Mutating a minibinder against a nucleotidyltransferase

Target, a nucleotidyltransferase: MSLELGSLEKAIEALGRSLRVIEAESDSANSDLIETLRAGVVQNFEVAYEQSWKMMKRWLEANVGSVEVDGVTRRQLFRLCHESRLIDDVDAWMGFHKSRNETSHTYDAETADDVFNMAKVFLPAATDVLSRIAARND

Starting minibinder: MSEKERRRRDKLIRILELAEKADGGKGQAKNFFDVVARVAKDNPSEELIELVRKAERKTKSEYLKEAYKILLELIEELLREKREEEQ

Here is the predicted structure of the unmutated complex.
Amino acid sequence: MSLELGSLEKAIEALGRSLRVIEAESDSANSDLIETLRAGVVQNFEVAYEQSWKMMKRWLEANVGSVEVDGVTRRQLFRLCHESRLIDDVDAWMGFHKSRNETSHTYDAETADDVFNMAKVFLPAATDVLSRIAARND
Amino acid sequence: MSEKERRRRDKLIRILELAEKADGGKGQAKNFFDVVARVAKDNPSEELIELVRKAERKTKSEYLKEAYKILLELIEELLREKREEEQ
């Protein structure tokens, strides 16, 4: 059974493009532009994270079984993903989960910087998951 | 556990203690450092080093600056080992 990967592919591409754009503007004195670009990166991280775990869930439903996946916590979902070799580290993905949850509740500059920097760490991790699913998408 | 593994664990403990002090126990900084350390253990890279170096230069927190410096030492060591294994 083959999964439609286009939404995840596009979400990862959007995150990557937004990171490249803000890097190209790193010397800009226009703080409103930089803040707008940072908000875009955070938004793209949110979307890419959501698309990633939802695609992993769909993969597990198709390849492990809907009963095993129904109603599981996010940690249980990532444990199943690890058992299926879709990811290497459950706690790293739980860390991405925590960062996603904090995007709407960030009140200080250091916390906002941590979430923004997490998006940079997330990009290659999400790309790796997409690659693993695509390789096994029969 | 080897002496090298023990020293790396102690570095990680110190990093997470500094991160916790930096945000008053809120856990967001600790989360970032924990994730980056895990990613570095599996796949250290020049890109990860540059990411952390930029964050270190930008922060105004003395606690975070120290944590980033220790993390950079850890990632650089892991990357050297990976390259030596590939020779």

All structures here are computed, and every effect on binding is inferred from them rather than measured.

The first step is K58Y, at a lysine in the binder's third helix that has no stable contact with the target. It is predicted to diminish binding sharply. The variant cannot be placed on the target with confidence, and the lysine's contacts do not explain why. The starting design stays.

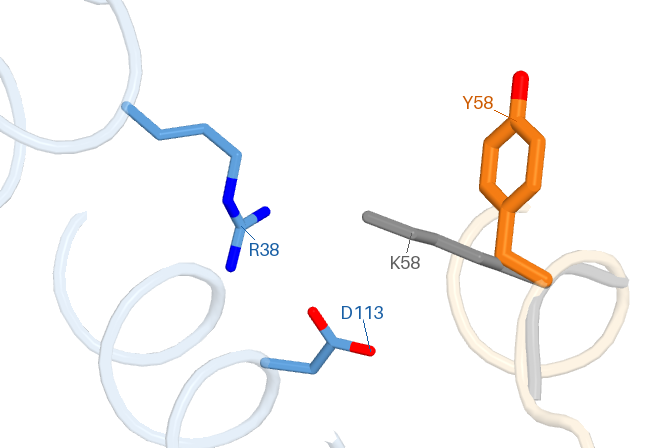
K58Y laid onto the earlier pose near target Arg38 and Asp113, with the old side chain in gray, the new one in orange and target residues in blue. Each close-up shows one of several predicted models, with close polar atoms joined by dashes; some don't hold up in repeat predictions, and the text doesn't count them.

Step 2 is A29R+K58Y. Binder Ala29, in helix 2, makes a backbone hydrogen bond to target Asp114, while Lys58 has no regular partner. By the model, the pair is less likely to bind than the starting design. Arg29 lies against Asp114 and forms a salt bridge with it, and Tyr58 makes no lasting contact. Since K58Y alone fares worse still, the arginine may offset some of its cost, but neither mutation is kept.

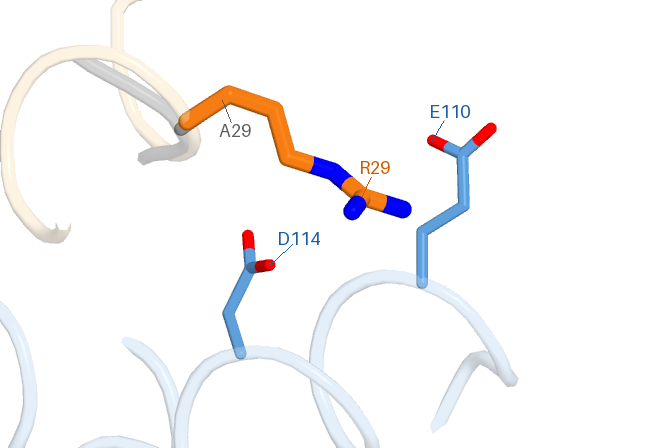
A29R with target Glu110 and Asp114.

Step 3, L51Y, changes a helix 3 leucine that rests against target Lys120 and Val121. The variant is much less likely to bind, by the model. Tyr51 keeps both contacts and adds a hydrogen bond to the backbone of target Asn117, so the contacts alone do not account for the drop. The ring may be too bulky for this site.

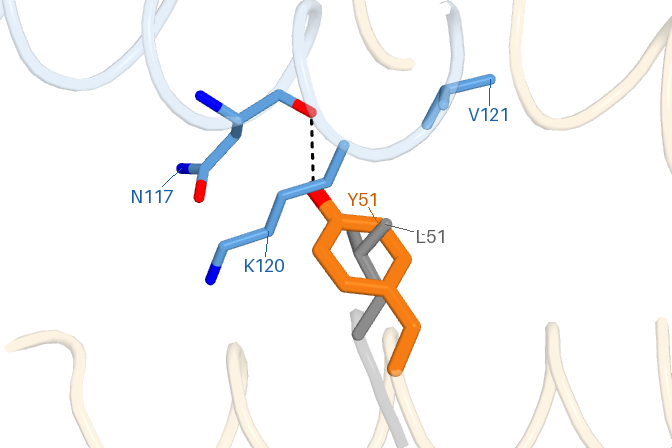
L51Y with target Asn117, Lys120 and Val121.

In step 4, V35A+L51I, binder Val35 starts out nestled against target Gly95, Phe96 and Met118, and Leu51 against Lys120 and Val121. Together the mutations are predicted to diminish binding greatly. No reliable bound arrangement emerges. Alanine could leave a gap over the hydrophobic patch that valine covers, though this step cannot separate the two changes.

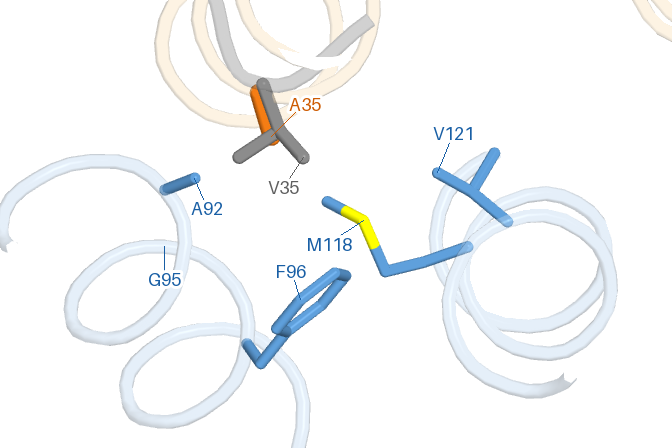
V35A laid onto the earlier pose, with target Ala92, Gly95, Phe96, Met118 and Val121.

Step 5, A29Y+L51Q, replaces the alanine whose backbone bonds to target Asp114 and the leucine that meets target Lys120 and Val121. The model makes this design far less likely to bind. Tyr29 leans on Asp114 without the hydrogen bond, and Gln51 reaches only Lys120. Either the missing bond or the loss of nonpolar contact with Val121 could be responsible.

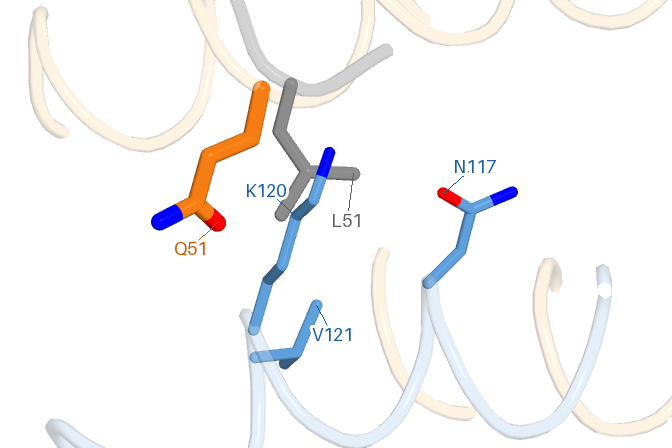
L51Q with target Asn117, Lys120 and Val121.

Binder Lys54, in helix 3, forms a salt bridge with target Glu23, and step 6 mutates it with K54Y. This is predicted to diminish binding by a wide margin. Tyr54 only grazes target Lys120, and the salt bridge from binder Lys26 to target Asp108 also disappears. A neutral ring cannot replace the charge pair with Glu23, which probably helps hold the binder in position.

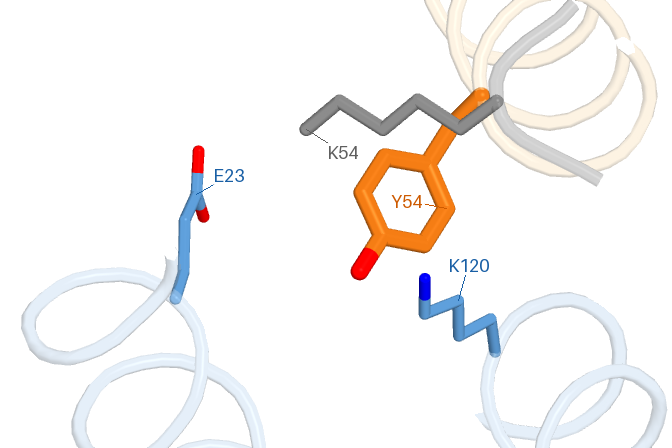
K54Y with target Glu23 and Lys120.

Step 7 is V36W+K58N. Binder Val36, in helix 2, just brushes target Val121, and Lys58 has no stable contact. The result is much less likely to bind, by the model, and its placement on the target is uncertain. Tryptophan may crowd the interface or the binder's own helices, but the asparagine could also contribute.

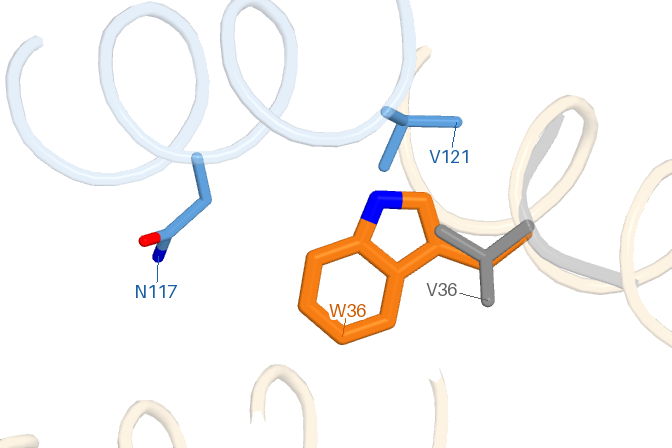
V36W laid onto the earlier pose, with target Asn117 and Val121.

Step 8, K60Y, alters a binder loop lysine with no consistent target contact. The mutation is predicted to diminish binding severely. The model settles on no dependable complex, and there is no lost lysine contact to explain it. The starting design is still the best design so far.

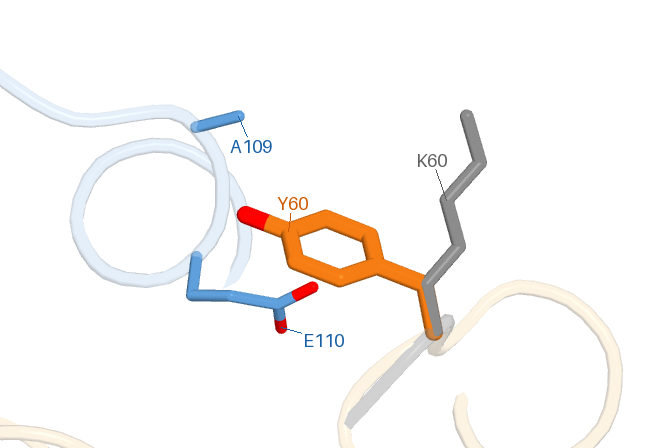
K60Y laid onto the earlier pose, with target Ala109 and Glu110.

Step 9 is R8K+Q28T. Binder Arg8, in helix 1, does not engage the target, while Gln28, in helix 2, lies against target Glu102 and hydrogen-bonds to it. The pair is predicted to boost binding. Thr28 still touches Glu102, but now also contacts target Asp114 and makes its hydrogen bond there. Its short side chain and hydroxyl seem to suit the space between the two acids. Lys8 stays out of the interface, so Thr28 is the likelier cause, although it is not tested alone. Both mutations are carried forward.

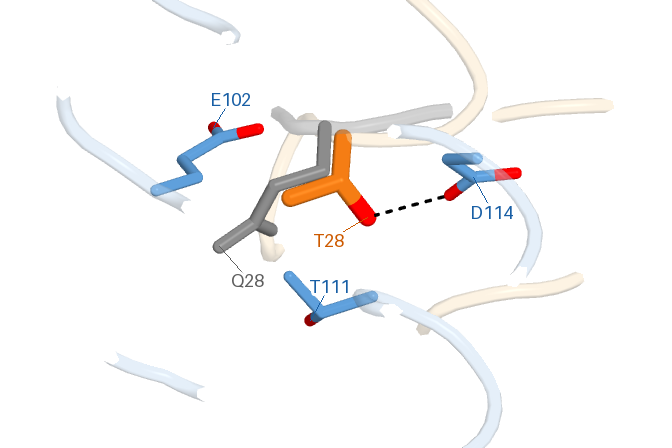
Q28T with target Glu102, Thr111 and Asp114.

Step 10 applies L51I to this new design, at the leucine touching target Lys120 and Val121. By the model, the variant is more likely to bind. Ile51 has the same two partners, so the gain may come from how its differently branched side chain fits them. This also points to V35A as the likely problem in step 4, though the background there differs. The best design so far now carries R8K+Q28T+L51I.

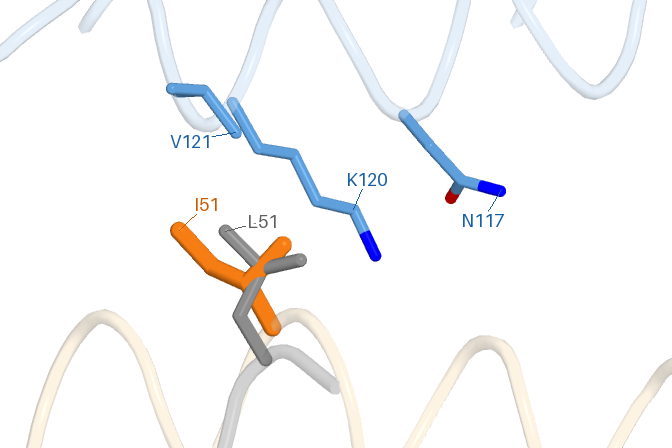
L51I with target Asn117, Lys120 and Val121.

Step 11, T28F+F32V, changes two helix 2 residues. Thr28 sits between target Glu102 and Asp114, and Phe32 covers target Asn117, Met118 and Val121. The combination is predicted to diminish binding heavily. The binder docks differently, with Phe28 against target Val21, Glu25, Leu33, Ile34 and Leu37, and Val32 against target Leu33, Thr36 and Leu37. Losing a hydrogen bond and a broad aromatic contact together plausibly undermines the original site.

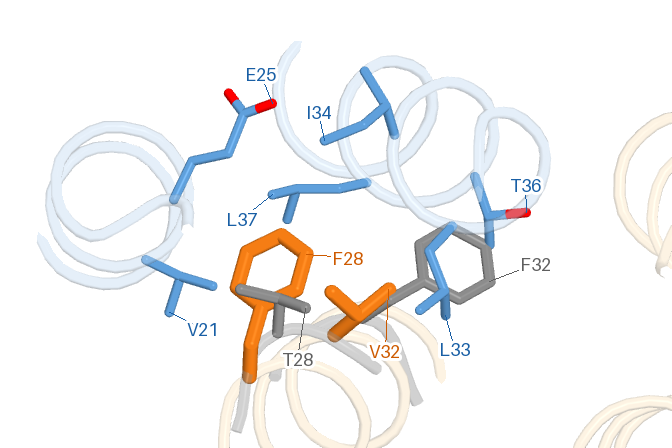
T28F+F32V with the old binder laid onto the new pose, beside target Val21, Glu25, Leu33, Ile34, Thr36 and Leu37.

Step 12 is E47D+A55E, in helix 3, where Glu47 lightly touches target Pro124 and Ala55 lightly touches target Asn117. Compared with the best design so far, it is far less likely to bind, by the model. Asp47 has no stable contact, while Glu55 presses on Asn117, hydrogen-bonds to it and forms a salt bridge with target Lys120. The binder shifts, however, and loses both the backbone hydrogen bond from its Gly27 to target Lys98 and the contact of its Ile51 with target Val121. The new polar contacts apparently do not make up for that displacement.

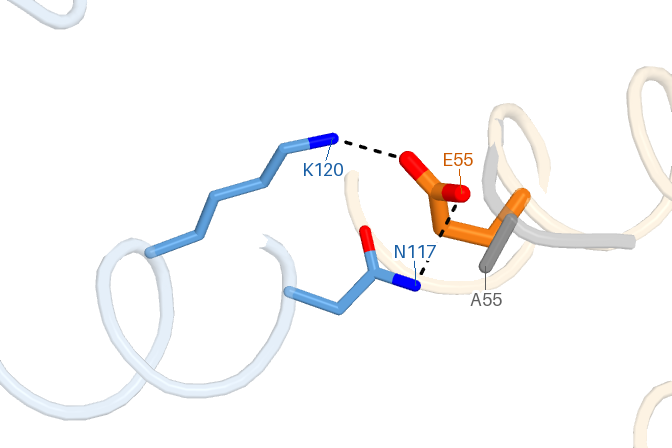
A55E with target Asn117 and Lys120.

Step 13, D10E, lengthens an acidic side chain in helix 1 that has no target partner. Predicted binding is essentially unchanged. Glu10 also makes no contact and has the same charge, which probably explains the indifference. The mutation is not kept.

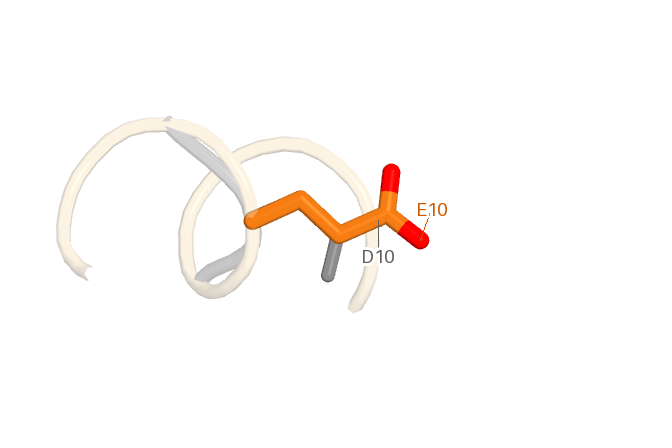
D10E, with no target residue near enough to be drawn.

In step 14, S61N replaces a binder loop serine that makes no regular contact with the target. The design is about as likely to bind as before, by the model. Asn61 skims target Glu110, probably too lightly to matter, and Ser61 is retained.

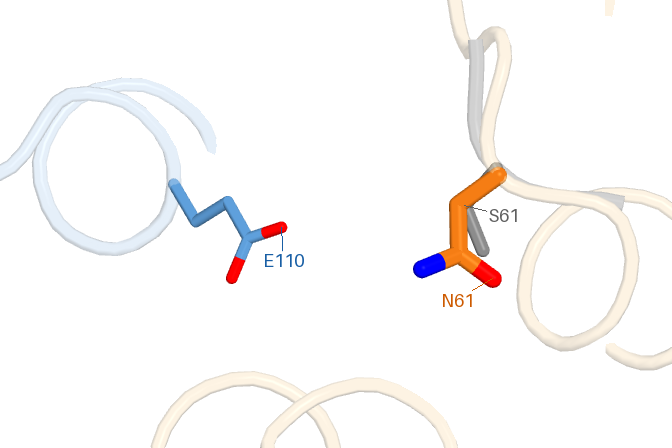
S61N with target Glu110.

Step 15 is F32V+D42N. Binder Phe32 lies over target Asn117, Met118 and Val121, and Asp42, further along helix 2, sits near the like charges of target Asp88 and Asp89. The model sees little change in binding. Val32 contacts target Asp114 and Met118, and Asn42 rests against Asp88. Elsewhere, binder Lys26 and Asn31 gain hydrogen bonds to target Thr111 and Ser99 respectively, and binder Val35 reaches target Ala92. These gains and the relief of charge repulsion may balance the loss of the ring, but the separate effects are unknown. Neither mutation is carried forward.

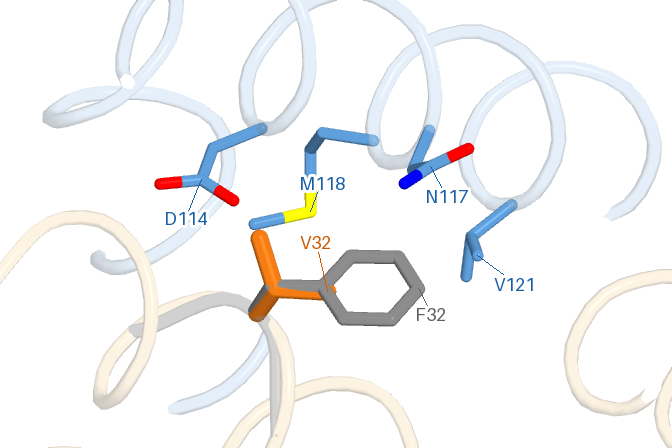
F32V with target Asp114, Asn117, Met118 and Val121.

Step 16, F32A+R38K, changes the same phenylalanine along with binder Arg38, a helix 2 residue that lies against target Asp89, Asp91 and Ala92 and forms salt bridges with both aspartates. This pair is predicted to diminish binding drastically, and no trustworthy complex results. Alanine offers Met118 less nonpolar surface than valine or phenylalanine, and lysine is less able than arginine to span two carboxylates. Either or both may matter.

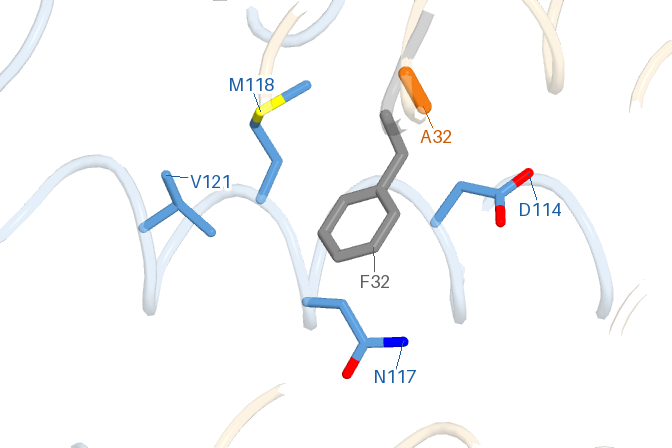
F32A laid onto the earlier pose, with target Asp114, Asn117, Met118 and Val121.

Step 17 is K58E. In the best design so far, binder Lys58 lies close to another positive charge, the target's own Arg38. Reversing the charge leaves predicted binding about where it was. Glu58 makes only glancing contact with that arginine, suggesting that the pairing is too loose to count for much. Lys58 stays.

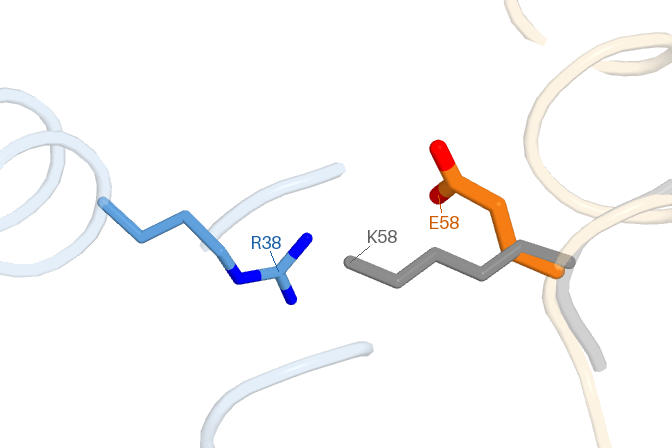
K58E with target Arg38.

Step 18, L48F, enlarges a helix 3 leucine that contacts target Val121. By the model, the variant is much less likely to bind. Phe48 keeps Val121 and also reaches target Pro124, so no lost contact explains the result. The rigid ring may fit poorly between the helices.

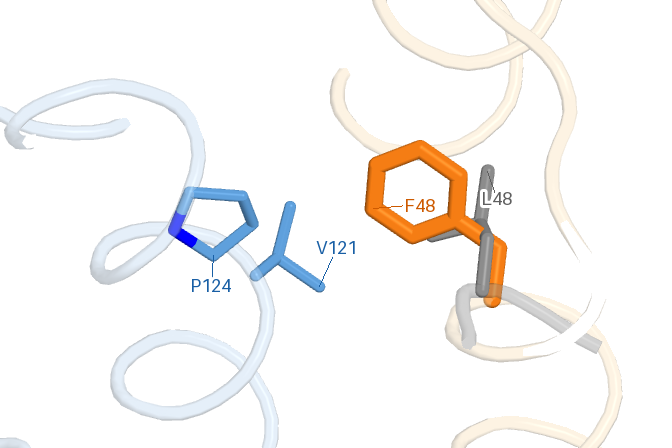
L48F with target Val121 and Pro124.

Step 19 is I51D+K54R. Binder Ile51 sits against target Lys120 and Val121, and Lys54 pairs with target Glu23. The two mutations are predicted to diminish binding strongly. Arg54 preserves the salt bridge, but Asp51 touches only Lys120, and binder Gly27 loses its backbone hydrogen bond to target Lys98. Placing a carboxylate beside nonpolar Val121 is the more plausible cause, though it is not isolated here.

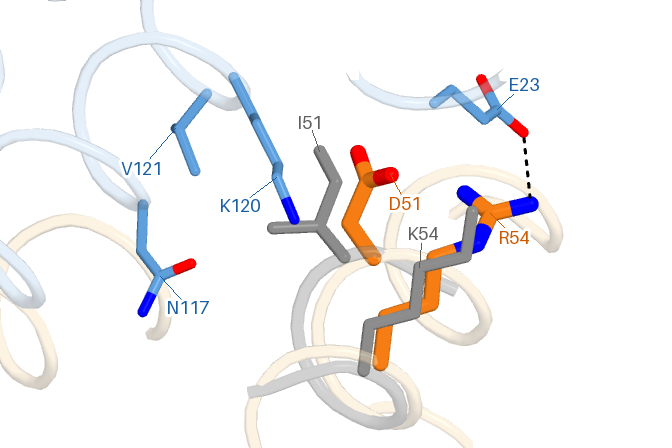
I51D+K54R with target Glu23, Asn117, Lys120 and Val121.

The best design overall is the one from step 10, R8K+Q28T+L51I. By the model it is far more likely to bind than the starting design, and its interface is predicted with confidence.

Final minibinder: MSEKERRKRDKLIRILELAEKADGGKGTAKNFFDVVARVAKDNPSEELIEIVRKAERKTKSEYLKEAYKILLELIEELLREKREEEQ

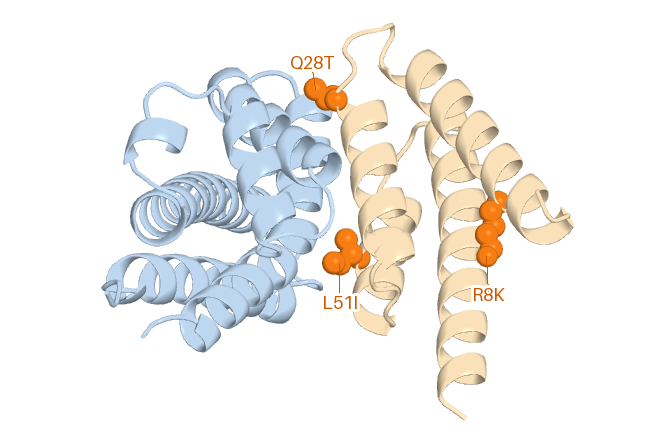
The whole final complex, with the target in pale blue, the binder in pale orange and the side chains changed by R8K+Q28T+L51I as orange spheres.

Against this target, the predictions favor a nonpolar center built from binder helices 2 and 3. Binder Phe32 and Val35 cover the surface around target Gly95, Phe96, Met118 and Val121, while Leu48 and Ile51 close in on Val121. Medium-sized aliphatic side chains are preferred at 48 and 51, with isoleucine the best of those tried at 51. Position 32 accepts valine, at least alongside D42N.

Around that center, the favored design meets the target's acids with hydrogen bonds and positive charges. Binder Thr28 and the backbone of Ala29 bond to target Asp114, suggesting a small polar residue at 28, and Gly27 and Asn31 add bonds to target Lys98 and Gly95. Binder Lys26 pairs with target Asp108 and Glu110, binder Arg38 with Asp89 and Asp91, and binder Lys54 with Glu23. Variants that remove the like-charge pairings at binder positions 42 and 58 bring no clear predicted gain.

The predictions disfavor phenylalanine at binder position 48 and tyrosine at 51, 54, 58 or 60, even where the original residue has no target contact. Less directly, from paired mutations, they argue against polar or acidic residues at 51, alanine at 32 or 35, and large rings at 28 or 36. They favor a close fit that preserves the binder's position over extra contacts that come with more bulk or a shifted interface.